The target is an FHA domain-containing protein from Hyphomicrobiales, and the sequence here may cover only one of its domains.

Target sequence: MLPHVTLTLARGPDFPDGSVDRGYEIDAPLDADGQLDPALWLEQRVHCRVRRFWLGEPNRDGRLVHRQGGFGGGTWLIDYDDRTTDDDEPGYRLGSHRFIKGEYVSIRDDDTMRTFRVSHVRRS

Starting design, a 94-residue minibinder: RRRREFRRWQRFLAPVVASGDLDQLRDAFFSLVDFFYQFFIENPDDNDDGEGEEEVLEQLLFILSFTELFLKYDPNHEHAKEFLKELKRFIRSR

Predicted starting complex, target first:
Amino acid sequence: MLPHVTLTLARGPDFPDGSVDRGYEIDAPLDADGQLDPALWLEQRVHCRVRRFWLGEPNRDGRLVHRQGGFGGGTWLIDYDDRTTDDDEPGYRLGSHRFIKGEYVSIRDDDTMRTFRVSHVRRS
Amino acid sequence: RRRREFRRWQRFLAPVVASGDLDQLRDAFFSLVDFFYQFFIENPDDNDDGEGEEEVLEQLLFILSFTELFLKYDPNHEHAKEFLKELKRFIRSR
Repeated sequence: MLPHVTLTLARGPDFPDGSVDRGYEIDAPLDADGQLDPALWLEQRVHCRVRRFWLGEPNRDGRLVHRQGGFGGGTWLIDYDDRTTDDDEPGYRLGSHRFIKGEYVSIRDDDTMRTFRVSHVRRS
Repeated sequence: RRRREFRRWQRFLAPVVASGDLDQLRDAFFSLVDFFYQFFIENPDDNDDGEGEEEVLEQLLFILSFTELFLKYDPNHEHAKEFLKELKRFIRSR
């Protein structure tokens, strides 16, 4: 079963104390080093679910998608169920980070690159 | 834009620096790195018509100073060491 990862918003000017009510829940295809694994993703695609939660906004649900980027690691994207366009989204820096409690992950949320702390990793 | 966001960062960082709290400093460091990439690497011409090279340099030196401060609190932090090197190269290339 895929690890379940909780990301919560790190401290910054908009939220000086961070936020436990703003972030992501991800069923993530992780290798032994806590990095996203394209081969495991391909095997488990339908289970790689993402939920964006943001206080004051409706939750958004989607999936992790790995797309070849012309370099070895490719690009990791969030494909939300409610997205209506085929326009390329900017890449997220998910593949270069470790999903280990206490580490940091950057995700482009709307027009803003925001930093999240890995708050929990639950293995099943 | 970048100037306005930079001033918001200065206000945010002041109490973090005063606290000396490594957890707050670590959060702030990673968030400041993301600010650097967004506004100096990905969007270098983000519509600040009145922003001159002296002001841009001042902003970069502020980021440098915070990175050096963080390394005083956490001297073996590999990501911060690498960022410091990259930032110095970026400043020198201007």

The target's site combines loops, including the stretch from A10 to P16, with strands that carry Y104, S106, M113, T115 and R117. In the starting design, the binder's first helix lies against that stretch of loop, while its second helix reaches both loop and strands. All structures and binding outcomes here come from computation, not experiment. Each variant is made from the best design so far, called the baseline, and compared with it.

Binder Q38, in the second helix, only grazes target D111 and M113. Is the Q38V variant predicted to bind worse than the starting design? No, it is predicted to be about equivalent. Valine settles against target M113, a reasonable pairing of two nonpolar side chains, but the contact brings no clear benefit. The starting design remains the baseline.

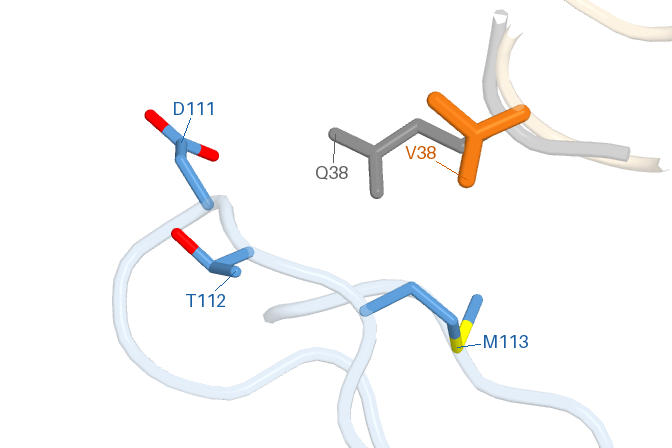
Q38V near target D111, T112 and M113, with the old side chain in gray, the new one in orange and target residues in blue. These views use one predicted model apiece and draw its polar contacts as dashes; only those that persist from model to model count as bonds in the text.

In the first helix, binder W9 rests on target P13. Is the W9H variant predicted to be the better binder? Yes, it is, and it becomes the baseline. Histidine keeps the proline contact, although binder S31 loses its hydrogen bond to the backbone of target R11. Aromatic rings often stack well on proline, and a smaller ring may fit more easily here, but the contacts alone do not explain the gain.

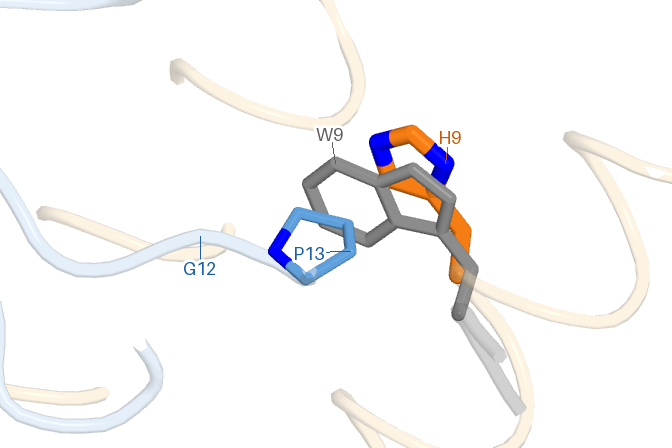
W9H beside target G12 and P13.

On the second helix, binder D23 now just brushes target R11 and R117, while binder F30 lies against target Y104. What is the expected effect of D23S+F30S? It is expected to diminish binding greatly, so the baseline stands. The variant cannot be placed reliably on the target. Losing the ring against the target's tyrosine is a plausible cause, though removing a negative charge near two arginines may also matter.

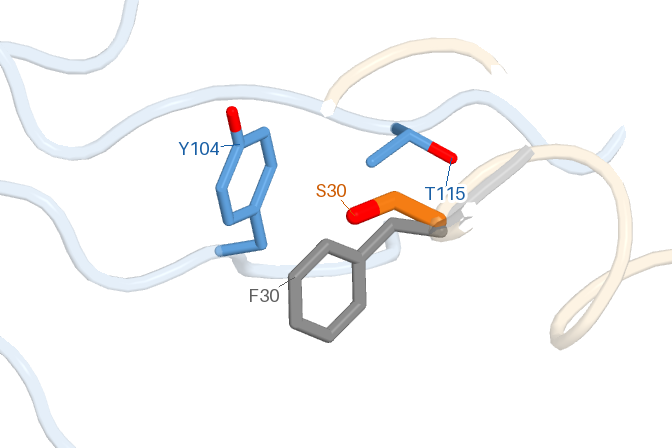
F30S overlaid on the earlier design's pose, with target Y104 and T115.

With binder F30 still resting on target Y104, is the F30Y variant predicted to bind worse than the baseline? No, it is predicted to bind better, and the change is carried forward with W9H. Tyrosine keeps the contact with target Y104 and also reaches target T115. It probably helps by preserving the aromatic ring while adding a polar tip suited to this partly polar surface.

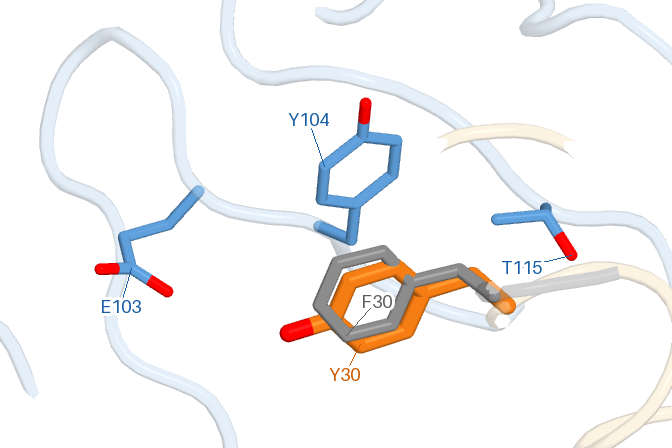
F30Y with target E103, Y104 and T115.

Further along the second helix, binder S31 lightly touches target R11, G12, P13 and T115. Binder D34 hydrogen-bonds to target S106 and T115 and leans on M113. Is S31P+D34V predicted to be the better binder? No, it is predicted to be far worse and is dropped. No dependable binding arrangement emerges. Proline may distort the helix, and branched valine may fit poorly, but their effects cannot be separated.

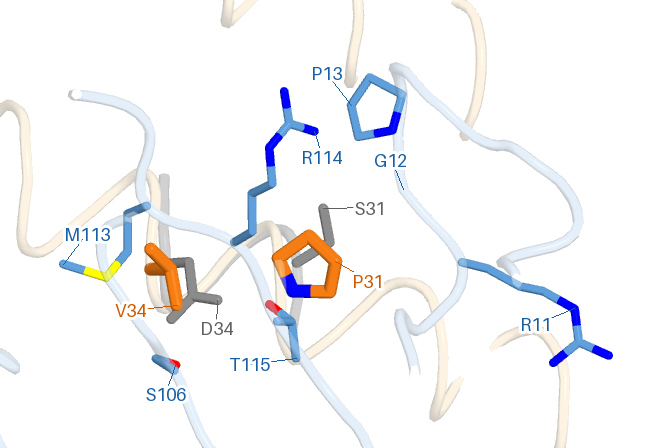
S31P+D34V overlaid on the earlier design's pose, near target R11, S106, M113 and T115.

Binder Y30 contacts target Y104 and T115, while binder Y37, on the same helix, scarcely reaches target R93. What should Y30M+Y37V do to binding? It is expected to weaken it sharply, and neither change is kept. Methionine contacts target Y104 but not T115. Binder R26 also loses its contact with target Y104, although binder D23 gains salt bridges to target R11 and R117. A flexible chain may be a poor substitute for the flat ring at position 30, though Y37V could share the responsibility.

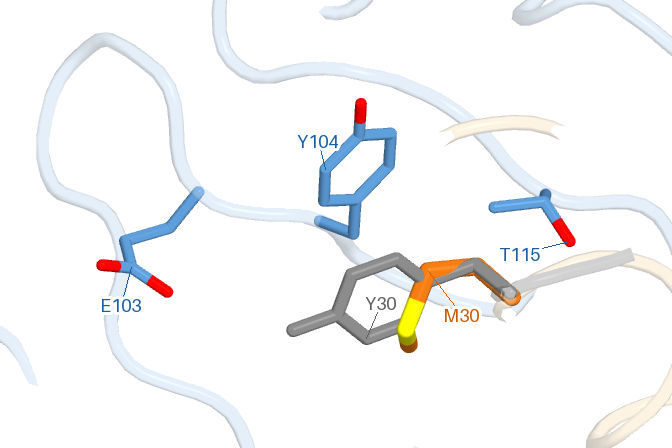
Y30M with target E103, Y104 and T115.

Binder F12, in the first helix, nestles against target R11, G12, P13 and P16. Is the F12V variant predicted to bind worse than the baseline? Yes, far worse, so phenylalanine stays. The modelled complex has no trustworthy arrangement. Valine is also hydrophobic, but it is probably too short to cover the length of loop that the ring spans.

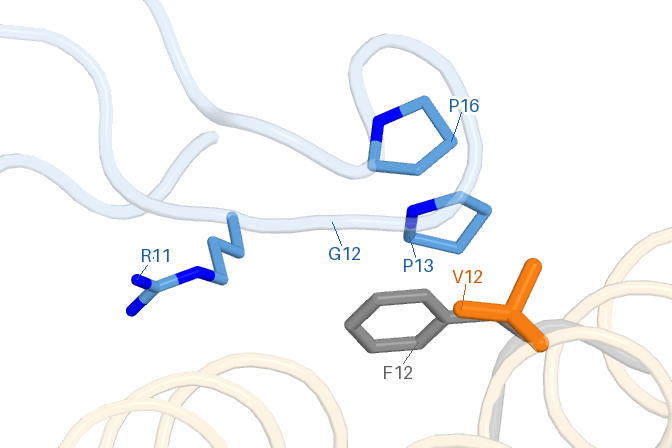
F12V overlaid on the earlier design's pose, with target R11, G12, P13 and P16.

Return to binder Y30 and its contacts with target Y104 and T115. Is Y30E predicted to be the better binder? No, the prediction is much worse, and the baseline holds. The variant finds no convincing position on the target. Glutamate removes the aromatic surface and would put a negative charge near target E103, both plausible penalties.

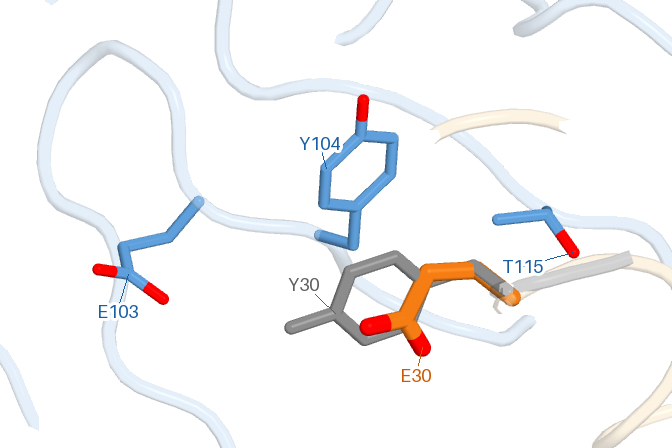
Y30E with target E103, Y104 and T115.

Binder S31 skims target R11, G12, P13 and T115, and binder D34 hydrogen-bonds to target S106 and T115 while resting on M113. What is the expected effect of S31I+D34W? It is expected to reduce binding drastically, so neither change is carried forward. The variant cannot be positioned on the target with any certainty. Two bulkier, hydrophobic side chains may crowd a stretch where the helix runs close to the target, though either could be the main cause.

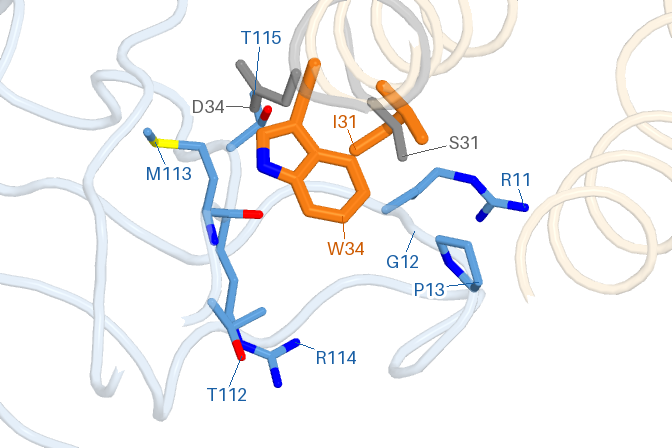
S31I+D34W near target R11, G12, P13, M113 and T115.

Binder R26 and Y30, a helical turn apart, both lie against target Y104, and the binder's tyrosine also meets target T115. Is R26N+Y30Q predicted to bind worse than the baseline? Yes, far worse, and the pair is discarded. Both new side chains touch target Y104, but glutamine does not keep the T115 contact, and the binder shifts on the target. This fits a preference for a ring at position 30, without isolating that change.

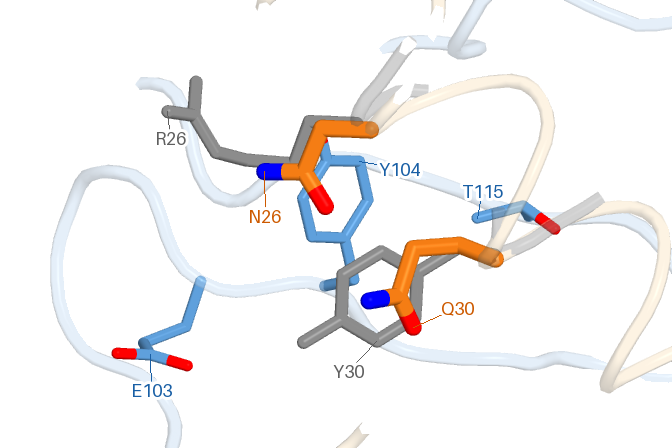
R26N+Y30Q with target E103, Y104 and T115.

Back in the first helix, binder H9 sits on target P13. Is H9V predicted to be the better binder? No, it is predicted to be worse by a wide margin, so it is not kept. Where this variant would sit on the target is uncertain. Since both tryptophan and histidine maintain the contact, the target's proline seems to favor a flat ring, which short, branched valine cannot supply.

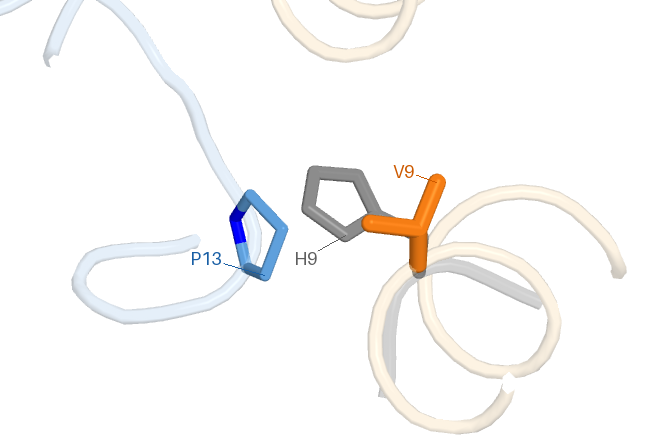
H9V beside target P13.

Binder R26 rests on target Y104, and binder E42, toward the far end of the second helix, forms a salt bridge with target R108. How is R26N+E42S expected to affect binding? It is expected to have essentially no effect, and the baseline is unchanged. Asparagine keeps the contact with target Y104 and adds a hydrogen bond to it, while serine has no lasting partner. Binder D23 gains salt bridges to target R11 and R117, and binder Q38 gains a hydrogen bond to the backbone of target D111. These gains may offset the lost bridge.

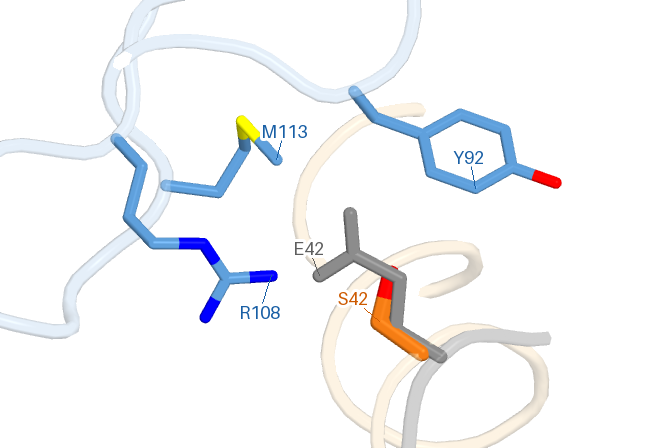
E42S with target Y92, R108 and M113.

Binder R8 and H9 both touch target P13, and the arginine also forms a salt bridge with target D14. Is R8K+H9F predicted to bind worse than the baseline? No, it is predicted to bind better, and both changes join F30Y in the baseline. Lysine keeps the salt bridge but leaves the proline contact to phenylalanine, and binder S31 regains its hydrogen bond to the backbone of target R11. A single nonpolar ring may suit the proline especially well, though either change could account for the gain.

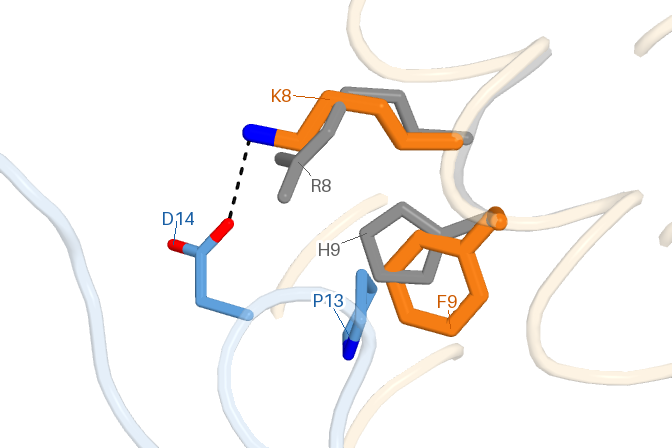
R8K+H9F with target P13 and D14.

Binder S31 now hydrogen-bonds to the backbone of target R11, while binder D34 bonds to target S106 and T115 and touches M113. Is S31E+D34E predicted to be the better binder? No, it is predicted to be much worse, and both changes are dropped. No reliable complex is modelled. Two longer, negatively charged side chains may be hard to accommodate so near the target's surface.

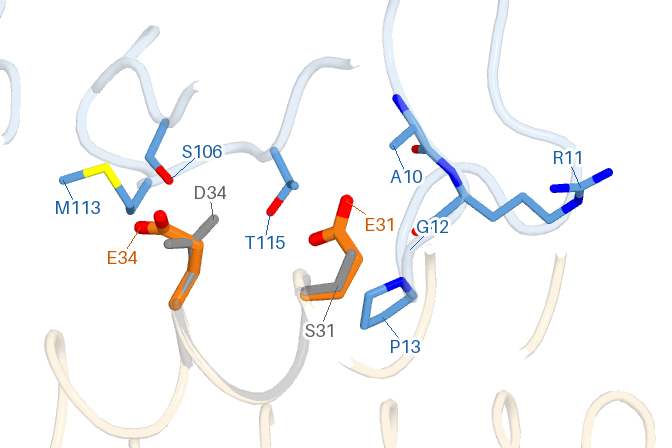
S31E+D34E overlaid on the earlier design's pose, near target R11, S106, M113 and T115.

Binder D34 still contacts target S106, M113 and T115, whereas binder H79, in the fourth helix, has no consistent partner on the target. What should D34A+H79D do to binding? It is expected to enhance it, and this variant becomes the baseline. Alanine gives up the aspartate's hydrogen bonds but stays against target M113, and the backbone of binder Y30 gains a hydrogen bond to target T115. Binder D79 forms a salt bridge with target R98, despite the like charge of target E103 nearby. The benefit may come from a closer fit around alanine, the new charge pair, or both.

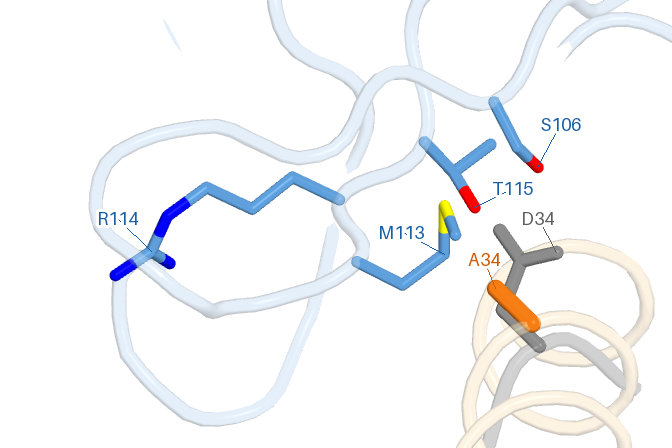
D34A with target S106, M113, R114 and T115.

Binder D27, in the second helix, fits against target A10, R11 and Y104. It forms salt bridges with target R11 and R117 and hydrogen bonds to target Y104 and the R11 backbone. Is D27S predicted to bind worse than the baseline? Yes, far worse, so aspartate stays. Serine retains the backbone bond and some packing but loses the salt bridges and the bond to the tyrosine. Binder R1 also loses a hydrogen bond to the backbone of target D111. The negative charge between the target's arginines is probably the main loss.

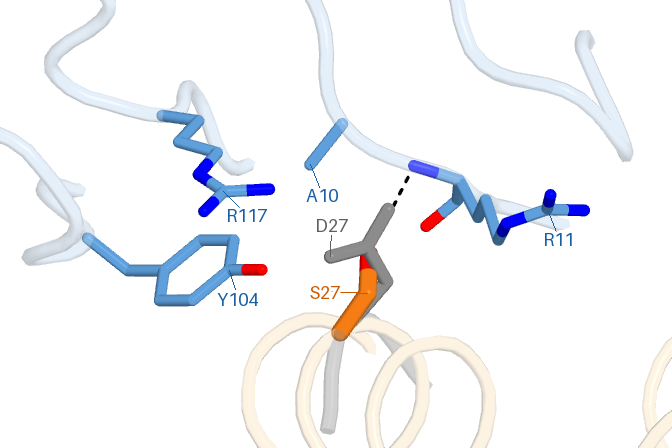
D27S with target A10, R11, Y104 and R117.

Binder S31 bonds to the backbone of target R11, and binder A34 sits against target M113. Is S31Q+A34N predicted to be the better binder? No, it is predicted to be far worse, and it is set aside. Yet glutamine hydrogen-bonds to the backbone of target A10 and R11, and asparagine to target S106 and T115. These local contacts do not explain the decline. Elsewhere, binder R1 loses its salt bridge to target D111 and its hydrogen bonds to D111 and T112, so the larger side chains may disturb the wider fit.

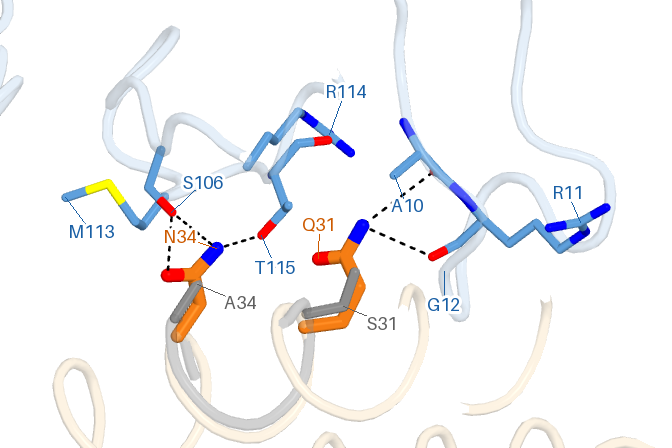
S31Q+A34N near target A10, R11, S106, M113 and T115.

Binder D27 links target R11, Y104 and R117, while binder A34 touches target M113. What is the expected effect of D27Y+A34V? It is expected to diminish binding greatly, leaving the baseline in place. The variant has no credible bound position. Tyrosine replaces a compact charge with a bulky neutral ring, which likely breaks the polar network, and valine may add crowding.

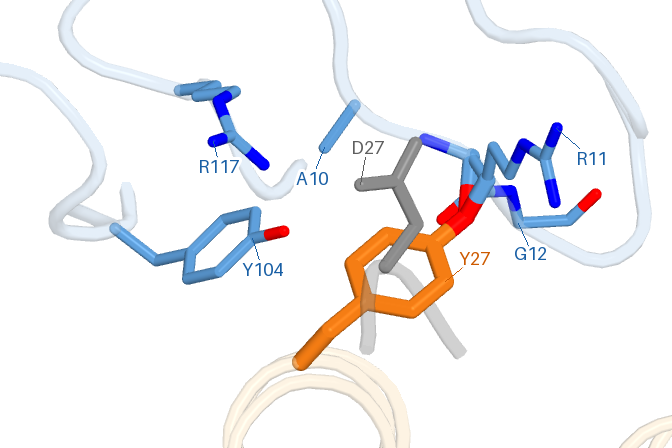
D27Y with target A10, R11, G12, Y104 and R117.

Binder R26 leans on target Y104, next to binder D27 and its bonds to target R11, Y104 and R117. Is R26L+D27E predicted to bind worse than the baseline? Yes, it is, so neither change is kept. Leucine still lies against target Y104, and glutamate reproduces the aspartate's contacts, so the contacts offer no clear explanation. The longer acid may fit less comfortably, or leucine may be a poorer partner for the tyrosine. Keeping the charge may be why the decline is smaller than with D27S.

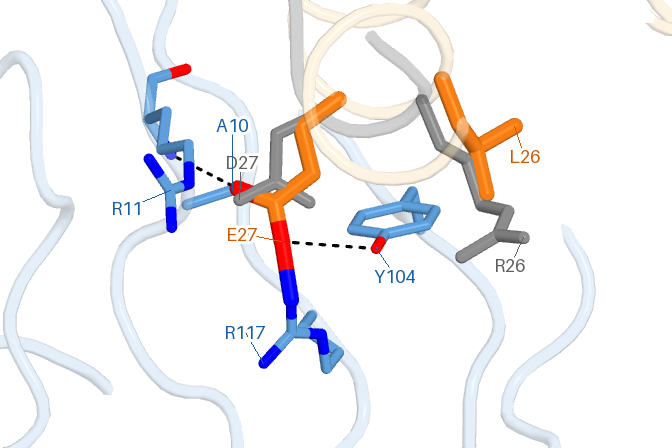
R26L+D27E with target A10, R11, Y104 and R117.

The best design overall carries R8K+W9F+F30Y+D34A+H79D relative to the start. It is predicted to bind far better than the starting design, and its interface is modelled with confidence.

Final sequence: RRRREFRKFQRFLAPVVASGDLDQLRDAFYSLVAFFYQFFIENPDDNDDGEGEEEVLEQLLFILSFTELFLKYDPNHEDAKEFLKELKRFIRSR

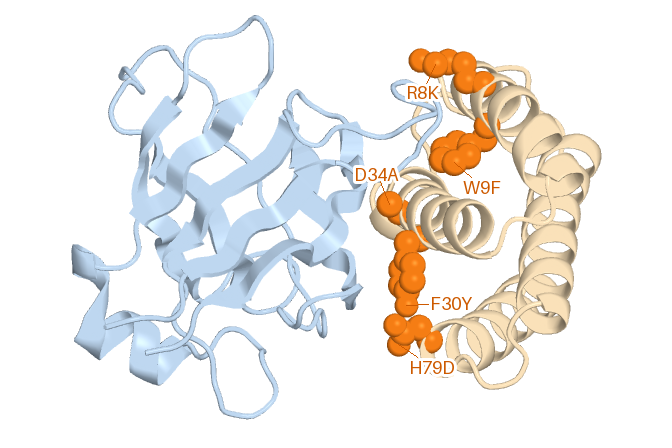
The whole final complex, with the target in pale blue, the binder in pale orange and the side chains that differ from the start as orange spheres.

For this target, the predictions favor aromatic rings on both the loop and the strands. In the binder's first helix, that means phenylalanine at 12 across the target's R11 to P16 loop and a modest ring at 9 on target P13, with a positive residue at 8 facing target D14. In the second helix, it means tyrosine at 30 against target Y104, together with aspartate at 27 to join target R11, Y104 and R117.

The predictions also favor small residues at binder positions 31 and 34, serine and alanine, and an aspartate at 79 facing target R98, though the evidence for all three comes from paired changes. Binder positions 26, 38 and 42 appear more tolerant. The changes to avoid are valine in place of the rings at 9 or 12, a nonaromatic residue at 30, loss of the charge at 27, and proline or added bulk in the 31 and 34 pair, even when that bulk brings new hydrogen bonds.